The target is an Hpt domain-containing protein from Mesonia. Its site is a mostly helical surface with both hydrophobic and acidic side chains, and the binder is a 124-residue nanobody.

Target sequence: MKLYNLDDVREMAAGDSDFIKEIVHAFLEEVPIDITQLYEAVQNENKPMVYAIAHKVKPNLQLFGLGLSHEIKQLEGWGKEQESYREDEILAIARRVKDTVLMATEALHKELD

Starting nanobody: QVQLVESGGGLVQAGGSLRLSCAASRRSISSLVNAWFRQAPGKEREFVAKIGGGGGERTYGDSVKGRFTISRDKGKNTVYLQMDSLKPEDTAVYYCAALSLLAYLGGGEEYQYWGQGTQVTVSS

In silico complex, binder last:
Amino acid sequence: MKLYNLDDVREMAAGDSDFIKEIVHAFLEEVPIDITQLYEAVQNENKPMVYAIAHKVKPNLQLFGLGLSHEIKQLEGWGKEQESYREDEILAIARRVKDTVLMATEALHKELD
Amino acid sequence: QVQLVESGGGLVQAGGSLRLSCAASRRSISSLVNAWFRQAPGKEREFVAKIGGGGGERTYGDSVKGRFTISRDKGKNTVYLQMDSLKPEDTAVYYCAALSLLAYLGGGEEYQYWGQGTQVTVSS
Repeated sequence: MKLYNLDDVREMAAGDSDFIKEIVHAFLEEVPIDITQLYEAVQNENKPMVYAIAHKVKPNLQLFGLGLSHEIKQLEGWGKEQESYREDEILAIARRVKDTVLMATEALHKELD
Repeated sequence: QVQLVESGGGLVQAGGSLRLSCAASRRSISSLVNAWFRQAPGKEREFVAKIGGGGGERTYGDSVKGRFTISRDKGKNTVYLQMDSLKPEDTAVYYCAALSLLAYLGGGEEYQYWGQGTQVTVSS
């Protein structure tokens, strides 16, 4: 199972390899930091921050094909208080998102080689 | 966080040229859309030029088209503004600004990072 899929990135860049690398660079510099902060916000029960970060990163996770659409929507819904979850349940969801993004980050560095 | 530092401002006679530099640190300019803005006393901040967001695509404000050129050197992590045929009306503080490439592609238009500015004065 592939950790990511660059088909949408390639389409957005119209196949321009330099632009694809720029988009990947931007992901690697921003999204791991955002996801770490998202996890911390869940731990602190800072729901406004969870919503803000989940909403911000959702299109980026979709663009890179990480298969996290369900999980990020759960976090977004919890953060805007439209969905309820037990503490251990929402922490597990947040941990899955964080772990998946960090593993994808390692694999994406190879695309820049 | 991105840190931006402008340099190269000064006093120049009308018709002259200056080159402004914006050194970026803590992030690669390859992952940013970079821009120059300017603000004259008593006026609102005005867009001057931007580069990035499409393999080095460049955009200019109407008042500077044909006279100013934005460029960047990825190896030095630096953005430049070459200003030719300067007019007294170009007198302003010039600011370097940057926006995340991901935010730009998601439709964002608010620049996130700003330098402290460098003064350009064009005498008649």

All structures and binding outcomes here are computed predictions, and none has been measured. Numbering runs sequentially along each chain, not by an antibody scheme. Every substitution is made in the nanobody, on the best design so far, called the reference.

## Variant 1

Problem: Do arginine 27 to tyrosine, serine 100 to arginine and leucine 102 to phenylalanine make a stronger binder than the starting design?

Solution: No, it is predicted to be far weaker. In the reference, binder Arg27 forms salt bridges with target Glu29 and Glu30, and binder Ser100 and Leu102 also contact Glu30. The variant cannot be placed reliably, so its contacts are unknown.

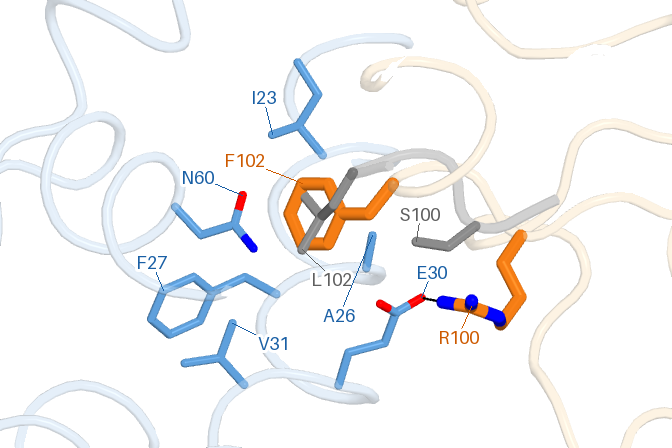
Leucine 102 to phenylalanine and serine 100 to arginine appear near target Glu30 and Asn60, with old side chains gray, new ones orange and target residues blue. Here and below, any dashes link polar atoms that lie close in one sampled model; the description keeps to bonds found in a majority of the models.

## Variant 2

Problem: With serine 28 to threonine, glycine 54 to proline and glutamate 109 to threonine, does binding match, exceed or fall short of the reference?

Solution: Predicted binding exceeds it, and this becomes the reference. In CDR1, Thr28 keeps a backbone hydrogen bond to target Glu29 and adds another hydrogen bond. In CDR2, the proline ring rests on target Phe19, which glycine only grazed. Both may help, despite a lost salt bridge from binder Arg72 to target Glu22. Position 109 makes no lasting contact.

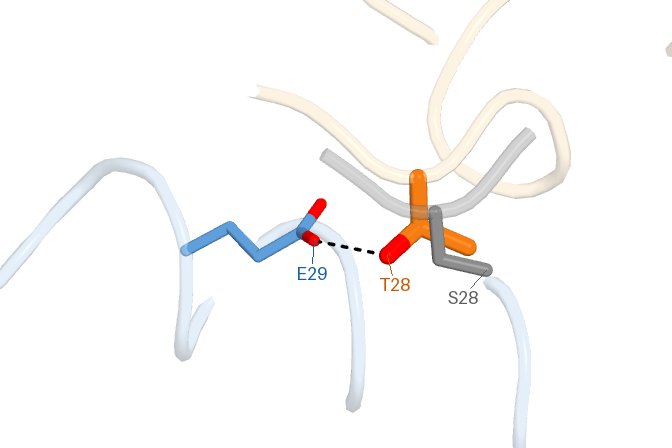
Serine 28 to threonine is shown beside target Glu29.

## Variant 3

Problem: What happens to binding with threonine 28 to asparagine, serine 100 to arginine and leucine 101 to threonine?

Solution: Predicted binding drops sharply, and no dependable pose emerges. Leu101 in CDR3 lies against target Phe19, Glu22 and Ile23, a patch that the smaller, more polar threonine may cover poorly.

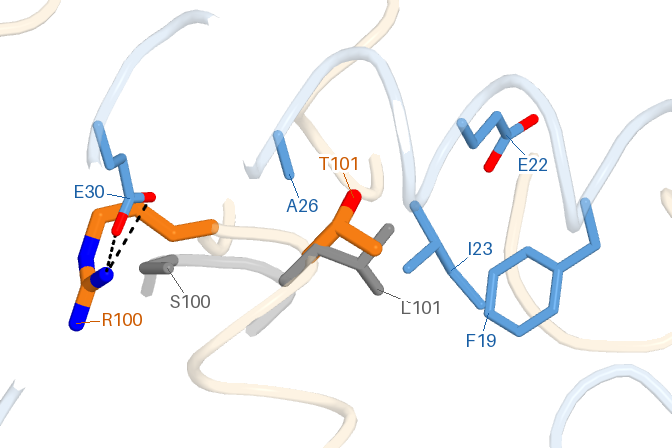
Leucine 101 to threonine and serine 100 to arginine appear with target Phe19, Ile23 and Glu30.

## Variant 4

Problem: Is a variant with threonine 28 to isoleucine, serine 30 to glutamate and serine 31 to tyrosine a stronger binder?

Solution: No, it is modelled as much weaker, with an uncertain pose. Isoleucine lacks threonine's hydroxyl for bonding to target Glu29, the new glutamate may repel target Glu22, and tyrosine may crowd target Ala26.

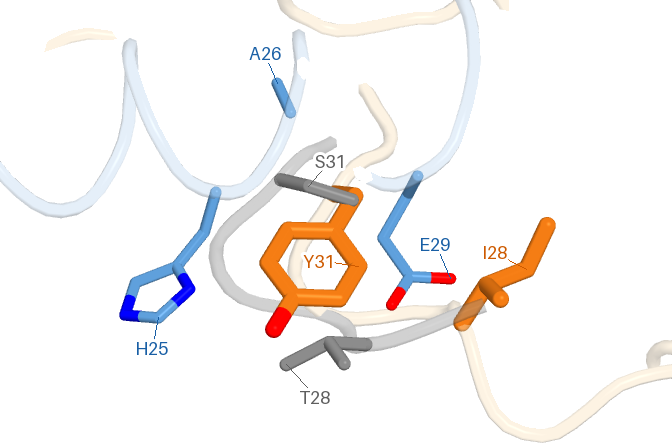
Serine 31 to tyrosine and threonine 28 to isoleucine appear with target His25, Ala26 and Glu29.

## Variant 5

Problem: How do threonine 28 to histidine, proline 54 to valine and leucine 102 to serine compare with the reference?

Solution: Predicted binding falls far short. Binder Ser102 hydrogen bonds to target Glu30 and Asn60 but gives up leucine's packing against Ala26 and Phe27. The pose shifts, binder His28 only brushes target Glu29, and binder Arg27 loses both salt bridges. The wider contacts of binder Val54 apparently cannot compensate.

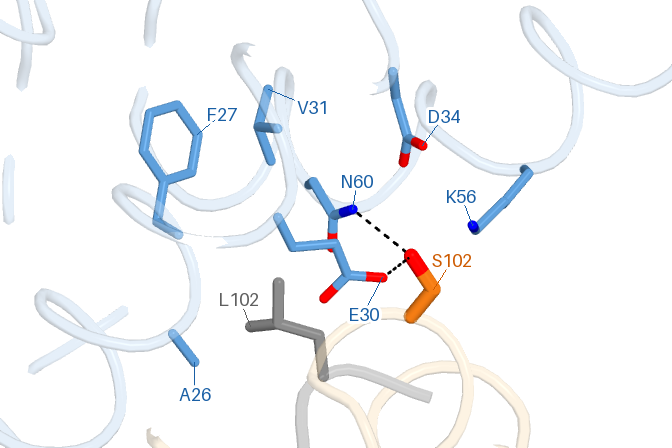
Leucine 102 to serine is shown among target Phe27, Glu30, Lys56 and Asn60.

## Variant 6

Problem: What do arginine 27 to tyrosine, proline 54 to tyrosine and serine 100 to arginine do to binding?

Solution: Computed binding decreases greatly. Binder Tyr27 loses the salt bridges to target Glu29 and Glu30. Binder Arg100 forms one with Glu30, but sits near the like charge of target Lys56, which may offset it. Binder Tyr54 still meets target Phe19.

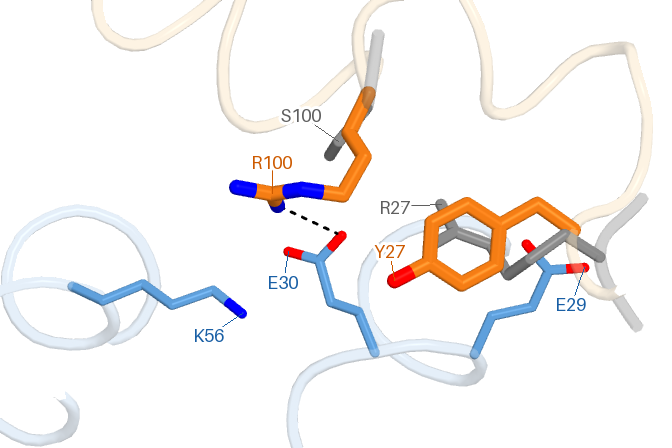
Arginine 27 to tyrosine and serine 100 to arginine appear with target Glu29, Glu30 and Lys56.

## Variant 7

Problem: Do arginine 27 to glutamine, serine 30 to glutamate and serine 31 to asparagine strengthen binding?

Solution: No, predicted binding is far weaker. Binder Asn31 keeps the hydrogen bond to target Glu29, but neutral glutamine cannot make arginine's salt bridges. The bridge from framework Lys74 to target Glu22 also goes, so poorer charge pairing is a likely cause.

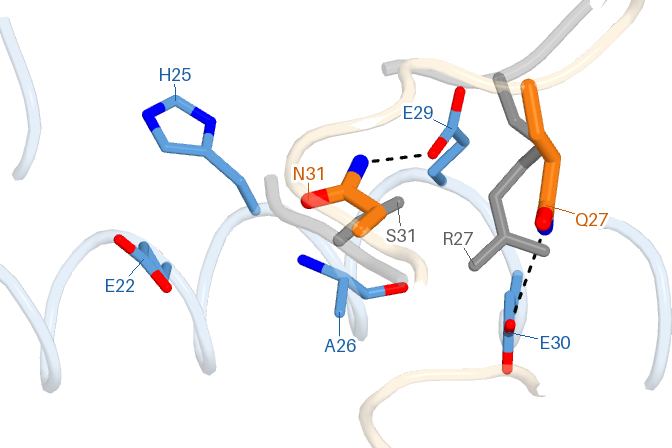
Serine 31 to asparagine and arginine 27 to glutamine appear with target His25, Glu29 and Glu30.

## Variant 8

Problem: With proline 54 to tyrosine, serine 100 to asparagine and leucine 102 to methionine, does binding match, exceed or trail the reference?

Solution: It is predicted to trail by far. Methionine reaches more of the target, including Ile23 and Val31. However, binder positions 28 and 100 lose their hydrogen bonds to the target glutamates, and positions 54 and 101 leave target Phe19, which plausibly costs more.

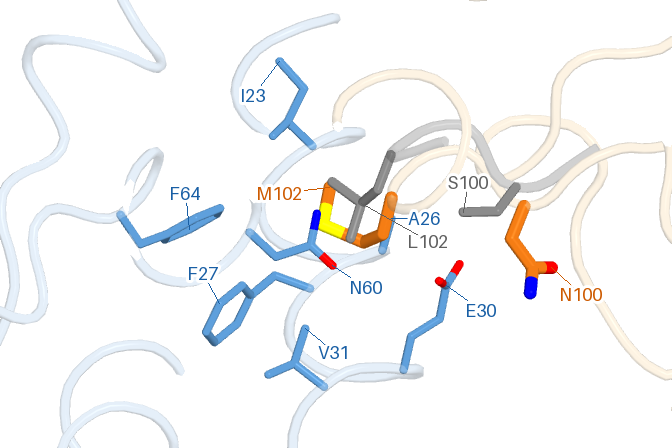
Leucine 102 to methionine and serine 100 to asparagine appear with target Phe27, Glu30 and Asn60.

## Variant 9

Problem: What happens to binding with tyrosine 104 to leucine and glycine 108 to asparagine?

Solution: Modelled binding decreases. Neither CDR3 position has a steady contact before or after. The effect may be indirect, through loop shape, since binder Leu101 leaves target Ile23 and binder Leu105 leaves target Phe19.

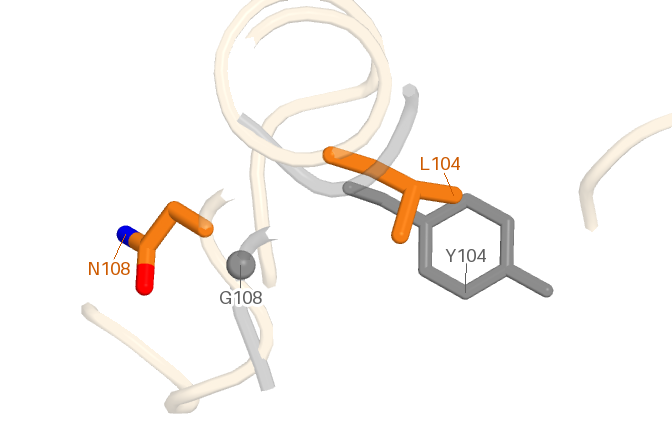
Tyrosine 104 to leucine and glycine 108 to asparagine have no target residue close enough to draw.

## Variant 10

Problem: Do serine 30 to aspartate, leucine 102 to histidine and leucine 105 to valine give a stronger binder?

Solution: No, it is predicted to be much weaker. Histidine loses leucine's packing against target Ala26 and Phe27, aspartate leaves target Glu22, and valine holds only target Met12. The pose shifts, and binder Thr28 loses its bonds to target Glu29.

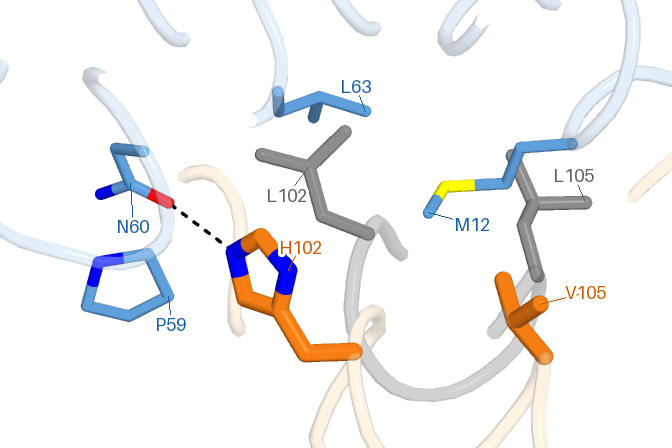
Leucine 102 to histidine and leucine 105 to valine appear near target Met12 and Asn60, with the old binder laid onto the new pose.

## Variant 11

Problem: How do leucine 32 to phenylalanine, leucine 105 to valine and glycine 106 to serine compare with the reference?

Solution: Predicted binding exceeds it, and all three carry forward. Here valine keeps leucine's contacts with target Met12, Phe19 and Ile23. Serine grazes target Pro59 and Asn60, while phenylalanine makes no steady contact. The gain may be indirect: binder Gly55 adds a backbone hydrogen bond to target Asp16, and binder Leu102 gains contact with target Glu30.

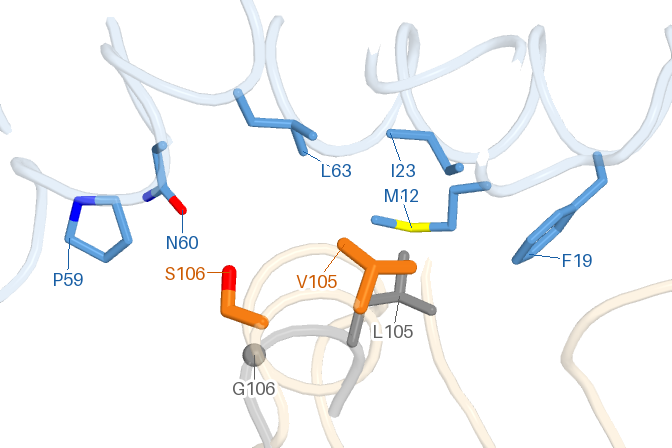
Leucine 105 to valine and glycine 106 to serine appear with target Met12, Phe19, Ile23 and Asn60.

## Variant 12

Problem: What do serine 30 to glutamine and leucine 102 to phenylalanine do to binding?

Solution: Predicted binding falls steeply. The ring adds contacts with target Val31, Leu63 and Phe64, but glutamine scarcely reaches target Glu22 and binder Val105 loses target Ile23. The extra bulk may disturb neighbouring packing.

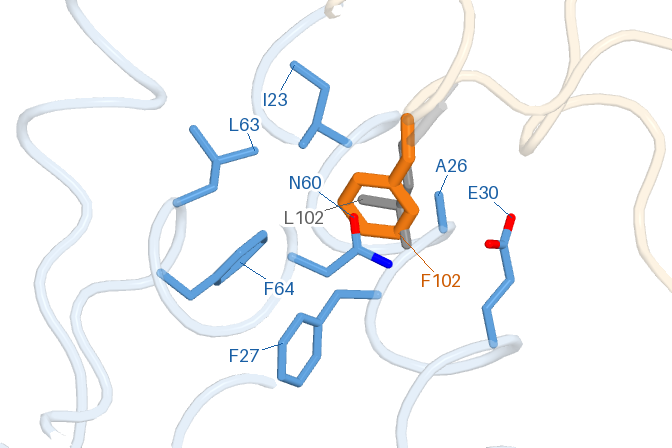
Leucine 102 to phenylalanine is shown among target Phe27, Asn60, Leu63 and Phe64.

## Variant 13

Problem: Is binding stronger with glycine 53 to asparagine, leucine 102 to threonine and serine 106 to lysine?

Solution: No, it is computed to be far weaker. Threonine hydrogen bonds to target Glu30 and Asn60, and lysine lies against target Pro59 and Leu63. These gains may not repay burying a polar group and losing the binder's contacts from Gly55 to target Asp16 and from Ser30 to target Glu22.

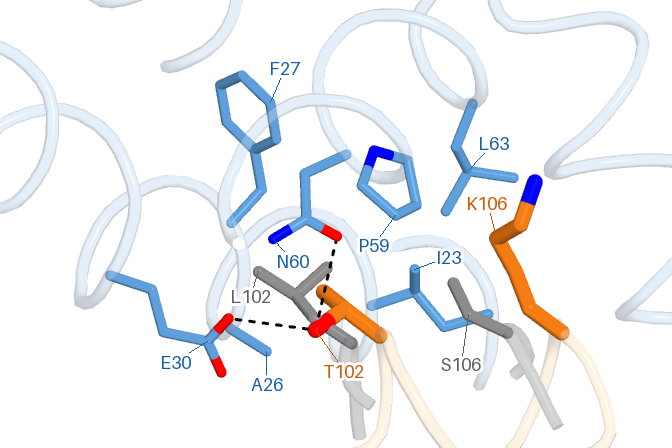
Leucine 102 to threonine and serine 106 to lysine appear with target Glu30, Pro59, Asn60 and Leu63.

## Variant 14

Problem: With serine 31 to threonine and arginine 58 to threonine, does binding match, exceed or fall short of the reference?

Solution: Modelled binding exceeds it, making this the reference. Binder Thr31 keeps the hydrogen bond to target Glu29 and the contact with Ala26, and packs against target His25 where serine made a hydrogen bond. Its added methyl may improve the fit, though position 58, without any steady contact, could contribute indirectly.

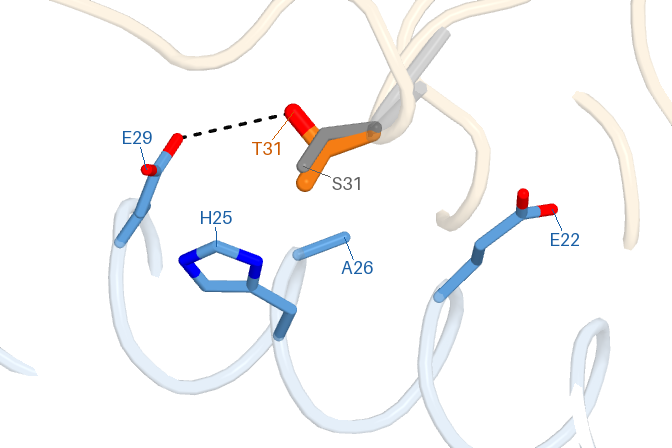
Serine 31 to threonine is shown beside target His25, Ala26 and Glu29.

## Variant 15

Problem: What happens to binding with threonine 28 to isoleucine, glycine 53 to aspartate and leucine 102 to phenylalanine?

Solution: Predicted binding decreases sharply, with no trustworthy pose. Possible causes are the lost hydroxyl beside target Glu29, a new negative charge near target Glu22 and a bulkier side chain against target Phe27.

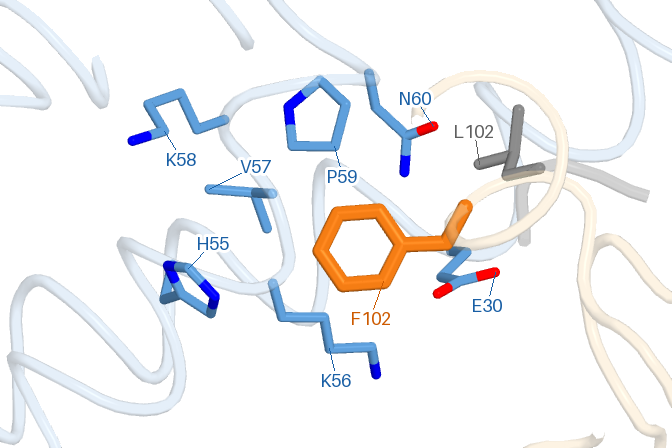
Leucine 102 to phenylalanine is shown with target Glu30, Lys56 and Asn60.

## Variant 16

Problem: Do serine 30 to histidine and leucine 102 to glutamine make a stronger binder?

Solution: No, it is predicted to be far weaker. Both new residues keep their predecessors' partners, and glutamine adds a hydrogen bond to target Glu30. Its amide may nonetheless suit target Ala26 and Phe27 poorly. Elsewhere, binder Thr28 loses its backbone bond to target Glu29, and binder Val105 leaves target Phe19.

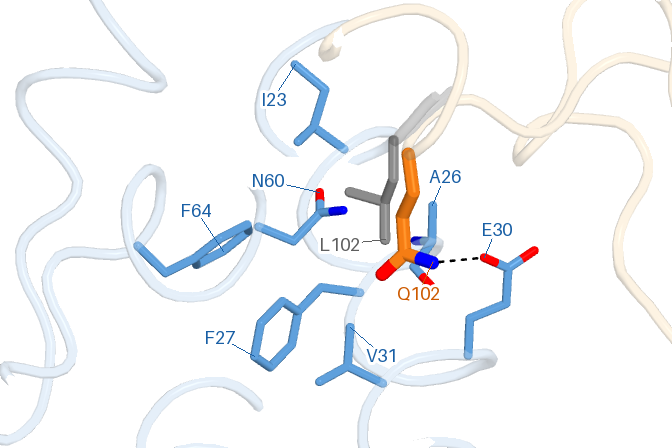
Leucine 102 to glutamine is shown among target Ala26, Phe27, Glu30 and Asn60.

## Variant 17

Problem: How do threonine 28 to tryptophan, leucine 101 to tyrosine and leucine 102 to phenylalanine compare with the reference?

Solution: Expected binding falls far short. The original residues all lie against the target helix spanning Phe19 to Glu30, where three larger aromatics may not fit. Without a reliable pose, that remains conjecture.

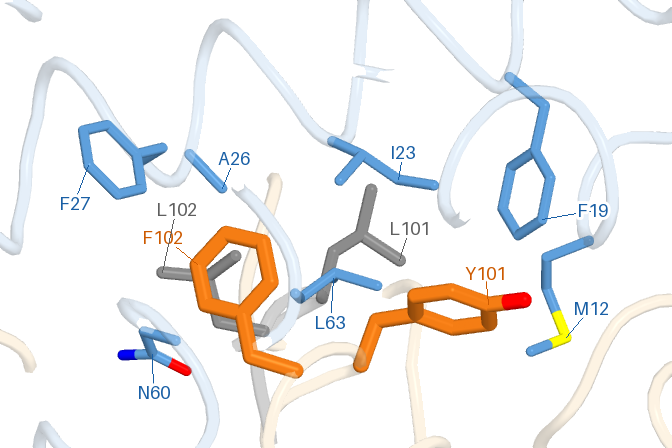
Leucine 102 to phenylalanine and leucine 101 to tyrosine appear with target Phe19, Ile23 and Phe27.

## Variant 18

Problem: What do threonine 31 to asparagine, leucine 101 to glutamate and serine 106 to lysine do to binding?

Solution: Modelled binding drops greatly, and the placement is uncertain. Glutamate would replace leucine's nonpolar contact with target Phe19 and put a like charge beside target Glu22, both plausibly unfavourable.

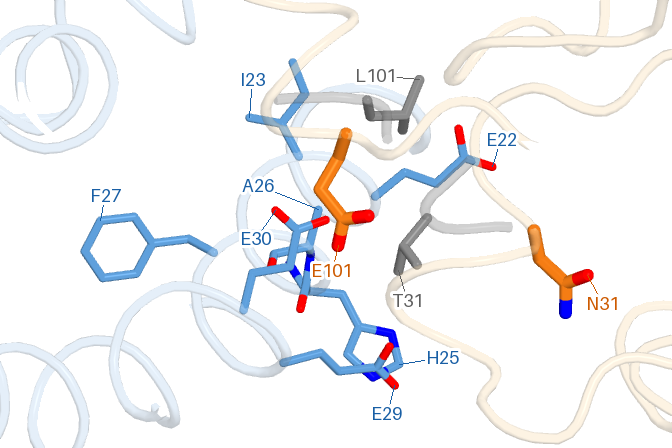
Threonine 31 to asparagine and leucine 101 to glutamate appear near target Glu22 and Glu29, with the variant laid onto the reference pose.

## Variant 19

Problem: Is binding stronger with arginine 27 to histidine, serine 100 to glutamate and leucine 101 to aspartate?

Solution: No, it is predicted to be much weaker, with no convincing pose. The variant removes the arginine that pairs with target Glu29 and Glu30 and adds two acids facing an acidic helix, so repulsion probably contributes.

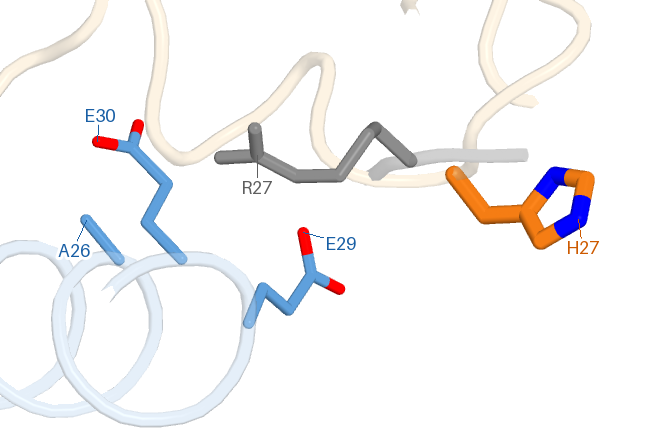
Arginine 27 to histidine appears near target Glu29 and Glu30, with the variant laid onto the reference pose.

## What the target wants

The best design is variant 14, which also carries the substitutions of variants 2 and 11. It is predicted to bind far better than the start.

Final nanobody: QVQLVESGGGLVQAGGSLRLSCAASRRTISTFVNAWFRQAPGKEREFVAKIGGPGGETTYGDSVKGRFTISRDKGKNTVYLQMDSLKPEDTAVYYCAALSLLAYVSGGTEYQYWGQGTQVTVSS

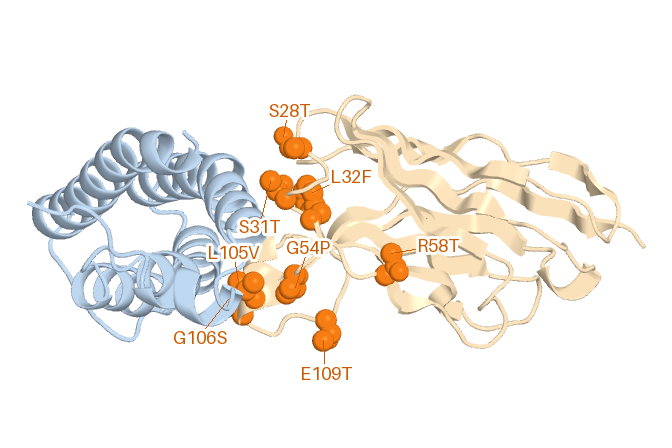
The final complex shows the target in pale blue, the binder in pale orange and the side chains that differ from the start as orange spheres.

The predictions favor positive charges and small hydroxyl side chains opposite the target's glutamates. Binder Arg27 bridges target Glu29 and Glu30, binder Thr28 and Thr31 hydrogen bond to the former, and binder Ser100 to the latter. Binder Ser30 and Lys74 meet target Glu22.

On the hydrophobic patch, they favor aliphatic side chains of modest size. Binder Pro54, Leu101 and Val105 gather around target Phe19, with the nearby backbone of binder Gly55 bonding to target Asp16. Binder Leu102 lies against target Ala26, Phe27, Glu30 and Asn60.

They disfavor replacing binder Arg27, enlarging Thr28, Ser30 or Ser100, adding acids near the target's glutamates, and making Leu101 or Leu102 polar or aromatic, even when that adds contacts. Because every variant combines substitutions, each of these preferences is an inference and not the isolated effect of one residue.